The binder covers a patch of a DUF1877 family protein from Vagococcus where hydrophobic strand residues meet several loops and both ends of the chain, with acidic side chains along the rim.

Target sequence: MSFFTFSIEGEKMPSLGECDMDDELYDYIYLSFDTLESVWVDGIKRKGFDYCGVSTVEKDIKKLMEILVNWQKSFELLPDTIDISTSIDSQTGEAIPCIYQKKDIMNQLTQIVSICEKAIEMDKRVVVFGL

Starting binder: VPLTPLERAQRFEQRASDAQIALLHAVVEEGADLDEALERVLADEAYYELFTPEEREEFRQKARNIAASIQYAIDQGMDDHPRRKYEDMAAARQ

Backbone model:
């Protein structure tokens, strides 16, 4: 599986572990991105992000930021330790637990919101690395 | 018994993940030329097993886009990103 790194086009890339979204968090929230337009590496505009590639957000950066802030508000209502499982054990049919500290989820979302804010201020695009 | 649409999508996603790992391994561990690594993936019939002609073409385009995305990351100075991604994906396979 993979993780996502968010960056500002034309700027220095963030250090590893900064502005990353864990694969488990992406899998939990990704349907929210179905309304976002991005340009994929082949030049074709699609909805959402390329899970195995590079996607560039141009017109919908504010919408991306709002989606992430809404998730922050939703996660805020939950206990300090939460299960964000999205997978099933094929042998037992039971959910495979994915236990997170809420603080860690909130930190990832905050870092990415900050990237979106800076990109808007600089009038630059957000590049999403799902590879 | 034919696969459900969900099962077909899951198979396709697994094959794409396998191709991504192979391309990352070639670049990160072997220091191989990315275009040559892509050609090896496209030529490996194991990726296409039980695919329809439409799925075969979709997979080939997917593999090309994965390679182009790896090259884009390298071109942007993200030299450490392909290595970290490969290591995380390889660990998940354990």
């Amino acid at each position: 599986m993979s993780f996502f790194t968010f960056s500002i086009e034309g700027e220095k890339m963030p250090s590893l572990g900064e502005c990353d979204m864990d694969d488990e968090l992406y899998d939990y929230i990704y349907l929210s991105f179905d309304t976002l337009e991005s340009v994929w590496v082949d030049g074709i505009k699609r909805k959402g992000f390329d899970y195995c590639g590079v996607s560039t957000v141009e017109k919908d950066i504010k919408k991306l930021m709002e989606i992430l802030v809404n998730w922050q508000k939703s996660f805020e209502l939950l206990p300090d330790t939460i299960d964000i499982s999205t997978s099933i054990d094929s042998q037992t049919g039971e959910a495979i637990p994915c236990i997170y500290q809420k603080k860690d989820i909130m930190n990832q979302l905050t870092q990415i919101v900050s990237i979106c804010e800076k990109a808007i201020e600089m009038d630059k695009r957000v590049v999403v690395f799902g590879l | 018994v034919p696969l459900t649409p969900l099962e077909r999508a899951q198979r396709f996603e697994q094959r794409a993940s396998d191709a991504q790992i192979a391309l990352l391994h070639a670049v990160v561990e072997e220091g191989a030329d990315l275009d040559e690594a892509l050609e090896r993936v496209l030529a490996d019939e194991a990726y296409y097993e039980l695919f329809t002609p439409e799925e075969r073409e979709e997979f080939r385009q997917k593999a090309r886009n994965i390679a182009a995305s790896i090259q884009y990351a390298i071109d942007q100075g993200m030299d450490d990103h392909p290595r970290r991604k490969y290591e995380d994906m390889a660990a998940a396979r354990q």

The binder, a 94-residue minibinder, lays its third helix across the target's V41, C52, G53, V54 and F129. Its fourth helix meets the target's F3, L16 and L131, and its first helix reaches C52. All structures and binding effects here are model predictions, so experiments might show something different. Each variant carries mutations in the binder and is compared with the parent, the best design up to that point.

What happens with N65Y/K85Q, in the third and fourth helices?

Prediction: Computed affinity falls sharply. Tyrosine trades N65's hydrogen bond with target D42 for one with D50, while glutamine loses K85's bonds to the target backbone at F3 and G130. The binder shifts, and its K62 loses a salt bridge to target D50. Either mutation could be responsible, and neither is kept.

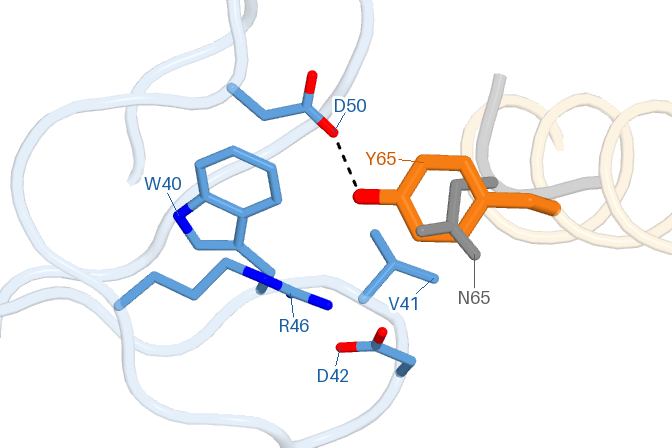
N65Y near target V41, D42 and D50, with the old side chain gray, the new one orange and target residues blue. These views use one predicted model apiece and draw its polar contacts as dashes; the discussion ignores those that don't recur across predictions.

How does Q20L, in the first helix, fare?

Prediction: It is expected to be a stronger binder. Glutamine lay against target C52, and leucine touches both C52 and L131, so a nonpolar side chain probably suits the space between them. Binder K62 also gains a hydrogen bond to the backbone of target Y51. This variant becomes the parent.

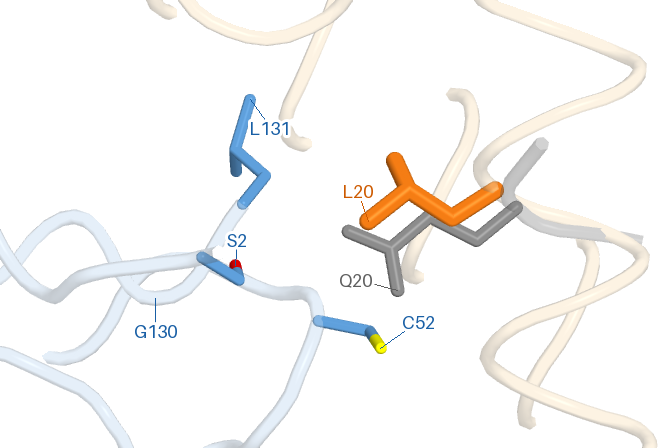
Q20L beside target C52 and L131.

What does H81F do in the fourth helix?

Prediction: Computed affinity is about the same. In this parent, histidine only grazes target T5, M13, F129 and L131. Phenylalanine settles against L131, but the added contact brings no clear benefit, and the parent stays.

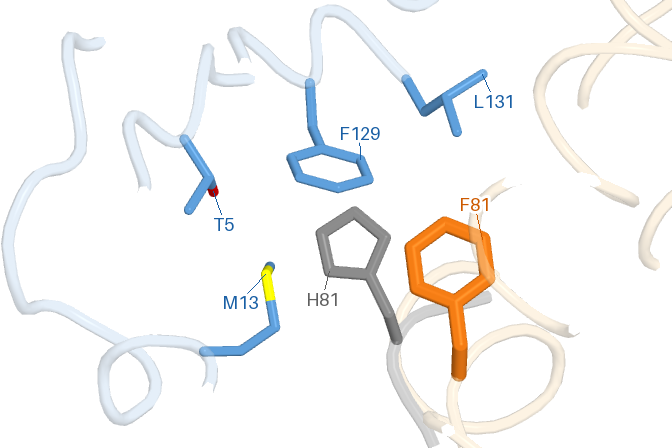
H81F among target T5, M13, F129 and L131.

What about a charge at binder position 20, with L20E?

Prediction: The calculation strongly disfavors it. Glutamate gives up leucine's contact with target C52 and only brushes L131. A carboxylate is costly to strip of water, which probably makes it a poor match for these nonpolar neighbors. Leucine stays.

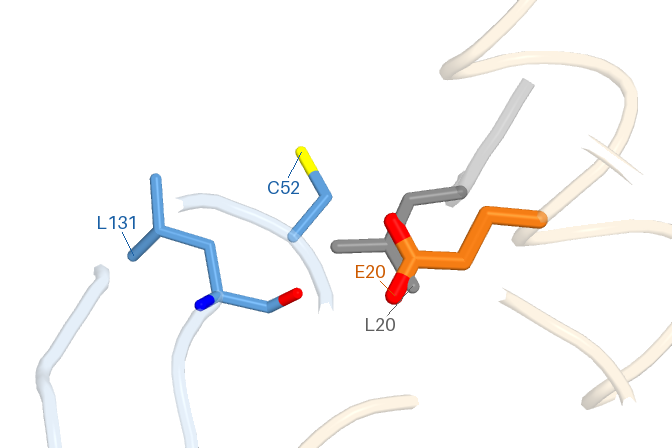
L20E near target C52 and L131.

How does N65K/H81M compare with the parent?

Prediction: It is expected to be a weaker binder. Lysine leaves target V41 and D42 to form a salt bridge with D50, and methionine fits against target M13, F129 and L131. But the pose moves, and binder K62 loses its bonds to target D50 and Y51. The new lysine may compete with K62, though the two mutations cannot be judged separately. Both are dropped.

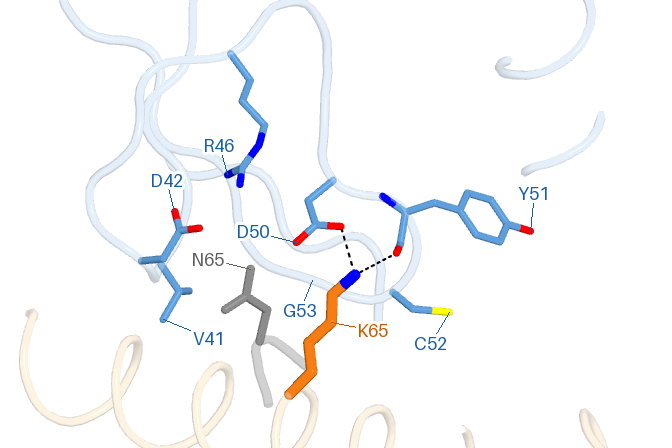
N65K with target V41, D42, R46 and D50.

What follows from S69N, in the middle of the third helix?

Prediction: It is predicted to diminish binding greatly. Serine sits against target G53 and V54 and hydrogen-bonds to the V54 backbone. The variant has no reliable modelled pose, so its contacts are unknown, but asparagine may be too large for so close an approach. Serine stays.

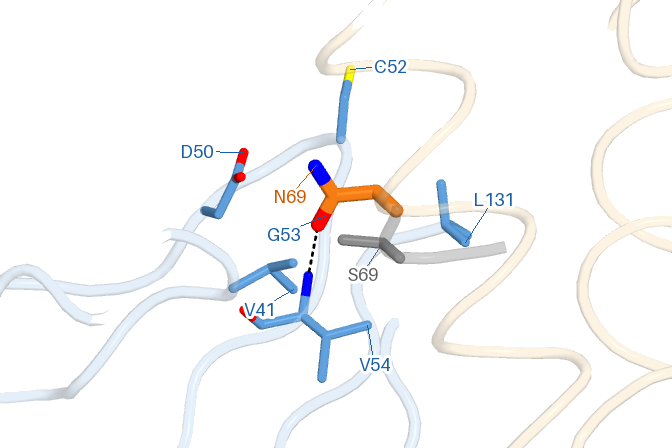
S69N near target C52, G53 and V54.

And S69V/M89E, in the third and fourth helices?

Prediction: Modelled affinity drops steeply. Valine touches target G53, V54 and L131 but has no hydroxyl to bond with the V54 backbone. The binder shifts, pulling its L20 off target C52 and its K62 off D50. Binder position 89 only skims the target's N-terminus with either side chain, so losing serine is the likelier cause, although this pair does not prove it. The parent stays.

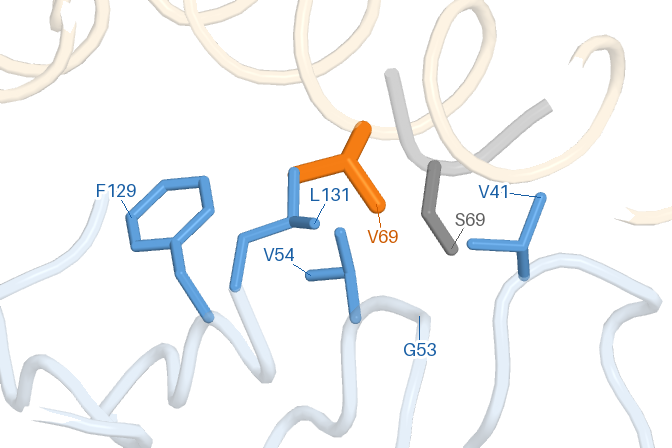
S69V beside target G53, V54 and L131.

What is the effect of L20F/I66Q, at two positions facing target C52?

Prediction: The calculation disfavors the pair. Phenylalanine keeps leucine's contacts with target C52 and L131, but glutamine hardly reaches C52, where isoleucine fitted closely. Binder K62 loses its bonds to target D50 and Y51. The bulkier ring, the polar glutamine or both may disturb this loop, and neither is kept.

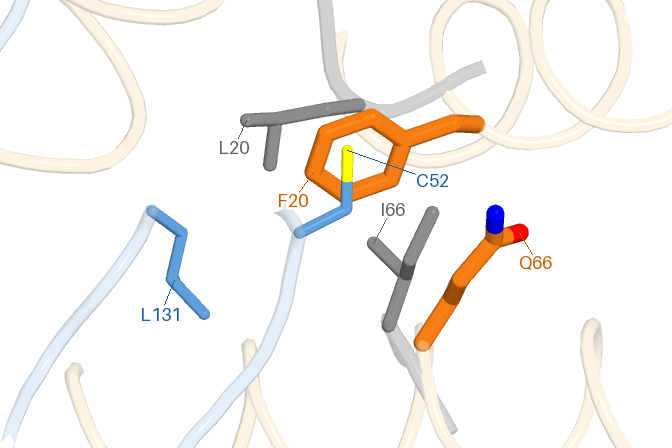
L20F/I66Q around target C52 and L131.

How does A92S, near the binder's C-terminus, turn out?

Prediction: Expected binding is essentially unchanged. Alanine rests on target M1, while serine scarcely touches it, and binder H81 gains a hydrogen bond to the backbone of target L131. The contact with M1 seems to matter little. The parent stays.

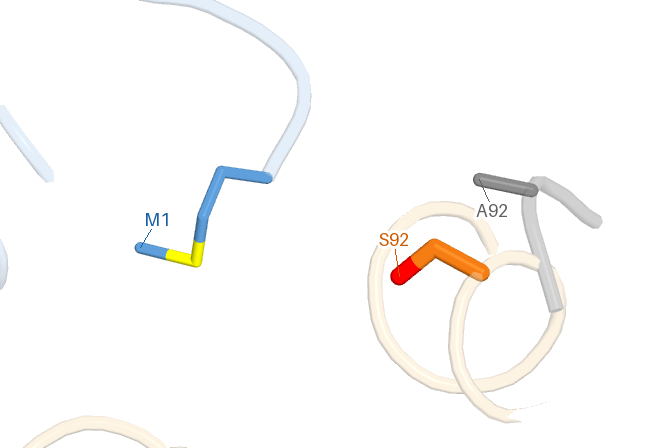
A92S next to target M1.

What does A16P do in the first helix?

Prediction: Computed affinity falls. Both side chains only graze target C52, so direct contact does not explain the result. Proline lacks the backbone NH that a helix needs, and the resulting strain may be why binder K62 loses its bonds to target D50 and Y51. Alanine stays.

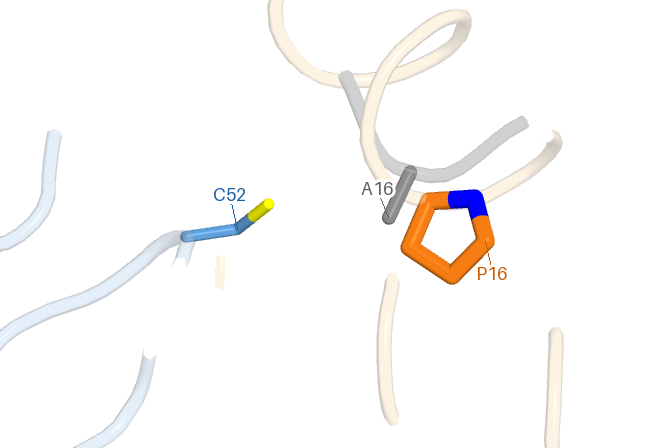
A16P near target C52.

What about E13K/A73V, in the first and third helices?

Prediction: The pair is predicted to boost binding. Binder E13 had no lasting contact, whereas lysine forms a salt bridge with target D27 and lies against Y51. Valine keeps alanine's contact with target F129 and offers more nonpolar surface. Binder S69, I70 and H81 gain contacts with target L131, while K85 loses its bond to that residue's backbone. Both mutations are chemically plausible gains, but neither is tested alone. This variant becomes the parent.

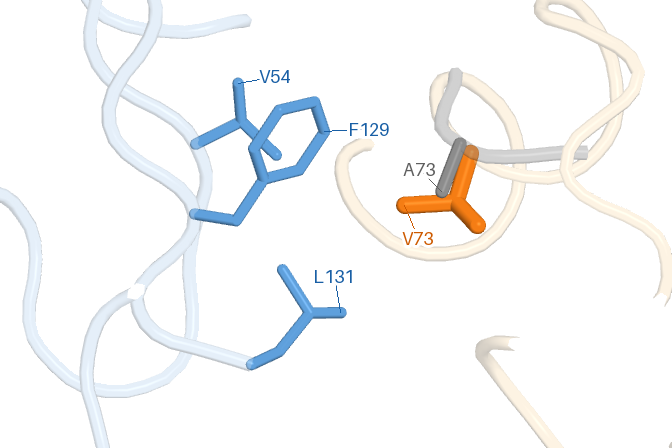
A73V with target V54, F129 and L131.

How does H81F/K85R fare in the fourth helix?

Prediction: The calculation shows no real preference. Phenylalanine exchanges histidine's hydrogen bond to the backbone of target L131 for nonpolar contact with M13 and F129. Arginine bonds to target T5 and the L131 backbone, where lysine bonded to S2 and the F3 backbone. Binder N65 loses its bond to target D42. Gains and losses appear to cancel, and the parent stays.

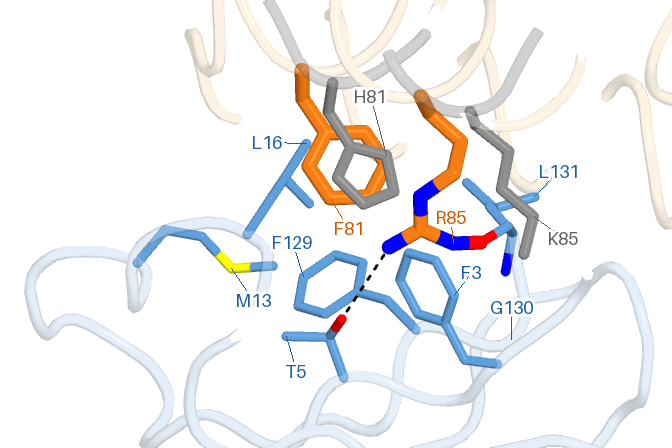
H81F/K85R among target F3, T5, M13, F129 and L131.

What if the mutations are S17E/H81F?

Prediction: Modelled affinity holds about level. Serine hardly touched the target, while glutamate hydrogen-bonds to target Y51 but comes close to the like-charged D23, which may offset that bond. Phenylalanine again gives up histidine's backbone bond and lies against target F129 and L131. Neither mutation is kept.

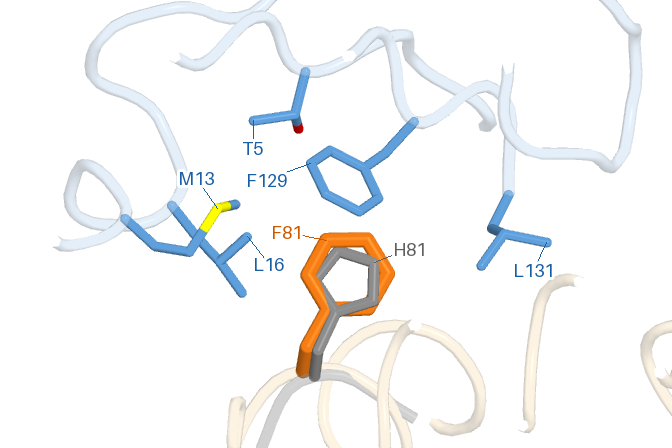
H81F near target M13, F129 and L131.

How does L20M compare?

Prediction: It is expected to bind more weakly. Methionine keeps the contacts with target C52 and L131 and also reaches M1, although binder N65 loses its hydrogen bond to target D42. The local contacts do not explain the decline, but a more flexible side chain may cost more to hold in place. Leucine stays.

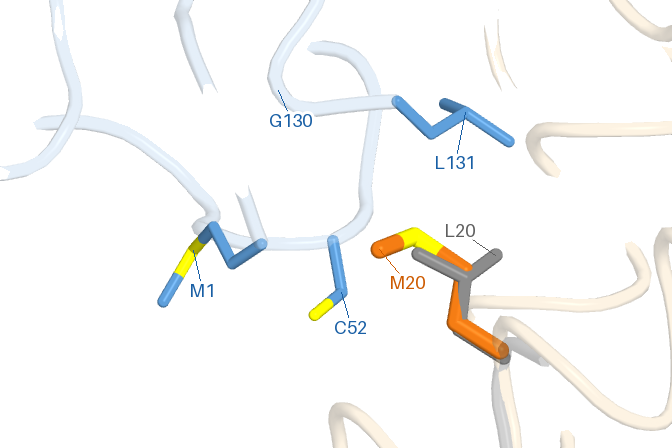
L20M with target M1, C52 and L131.

What does Y72F do in the third helix?

Prediction: Computed affinity barely moves. Both rings lie against target V54 and F129, which suggests that the ring supplies the useful contact and the hydroxyl is dispensable. The parent stays.

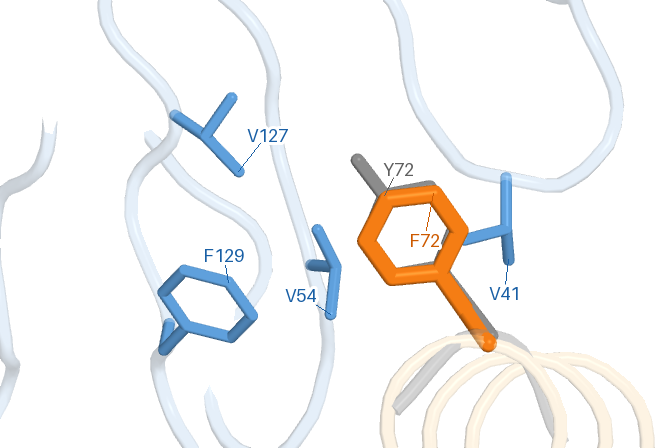
Y72F beside target V54 and F129.

What comes of E7Q/K85R, in the first and fourth helices?

Prediction: Expected binding remains much the same. Binder E7 had no stable contact, and glutamine only brushes target S90. Arginine bonds to target T5 and the backbone of F3, F129 and L131, in place of lysine's bonds to S2 and F3. Either positive side chain seems adequate here, and the parent stays.

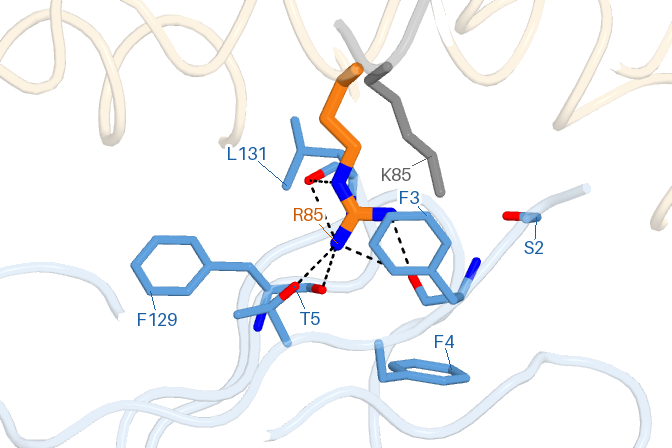
K85R among target S2, F3, T5, F129 and L131.

The best design overall is E13K/Q20L/A73V. It is predicted to bind far more strongly than the starting binder, and its interface is modelled with confidence.

Final binder: VPLTPLERAQRFKQRASDALIALLHAVVEEGADLDEALERVLADEAYYELFTPEEREEFRQKARNIAASIQYVIDQGMDDHPRRKYEDMAAARQ

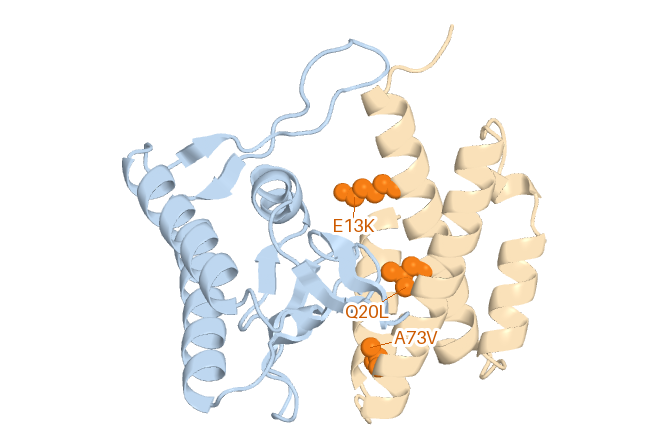
The whole final complex, with the target pale blue, the binder pale orange and the side chains that differ from the start as orange spheres.

For this target, the predictions favor nonpolar cover over its C52, V54, F129 and L131. Binder position 20 does best with leucine, ahead of glutamine, methionine and especially glutamate. The favored design also has isoleucine at 66, valine at 73 and an aromatic ring at 72, where tyrosine and phenylalanine serve equally. At binder position 69, the calculation prefers serine, small enough to approach target G53 and able to bond with the V54 backbone.

Around this core, the favored design meets the target's acidic rim with K13 at D27, K62 at D50 and N65 at D42. Lysine or arginine suits binder position 85, near the target's chain ends, while positions 81 and 92 tolerate modest changes. The predictions argue against a negative charge at binder position 20, a larger side chain at 69 and proline at 16. They also suggest protecting the bonds from binder K62 to target D50 and Y51, since many disfavored variants lose one or both, even while adding contacts elsewhere.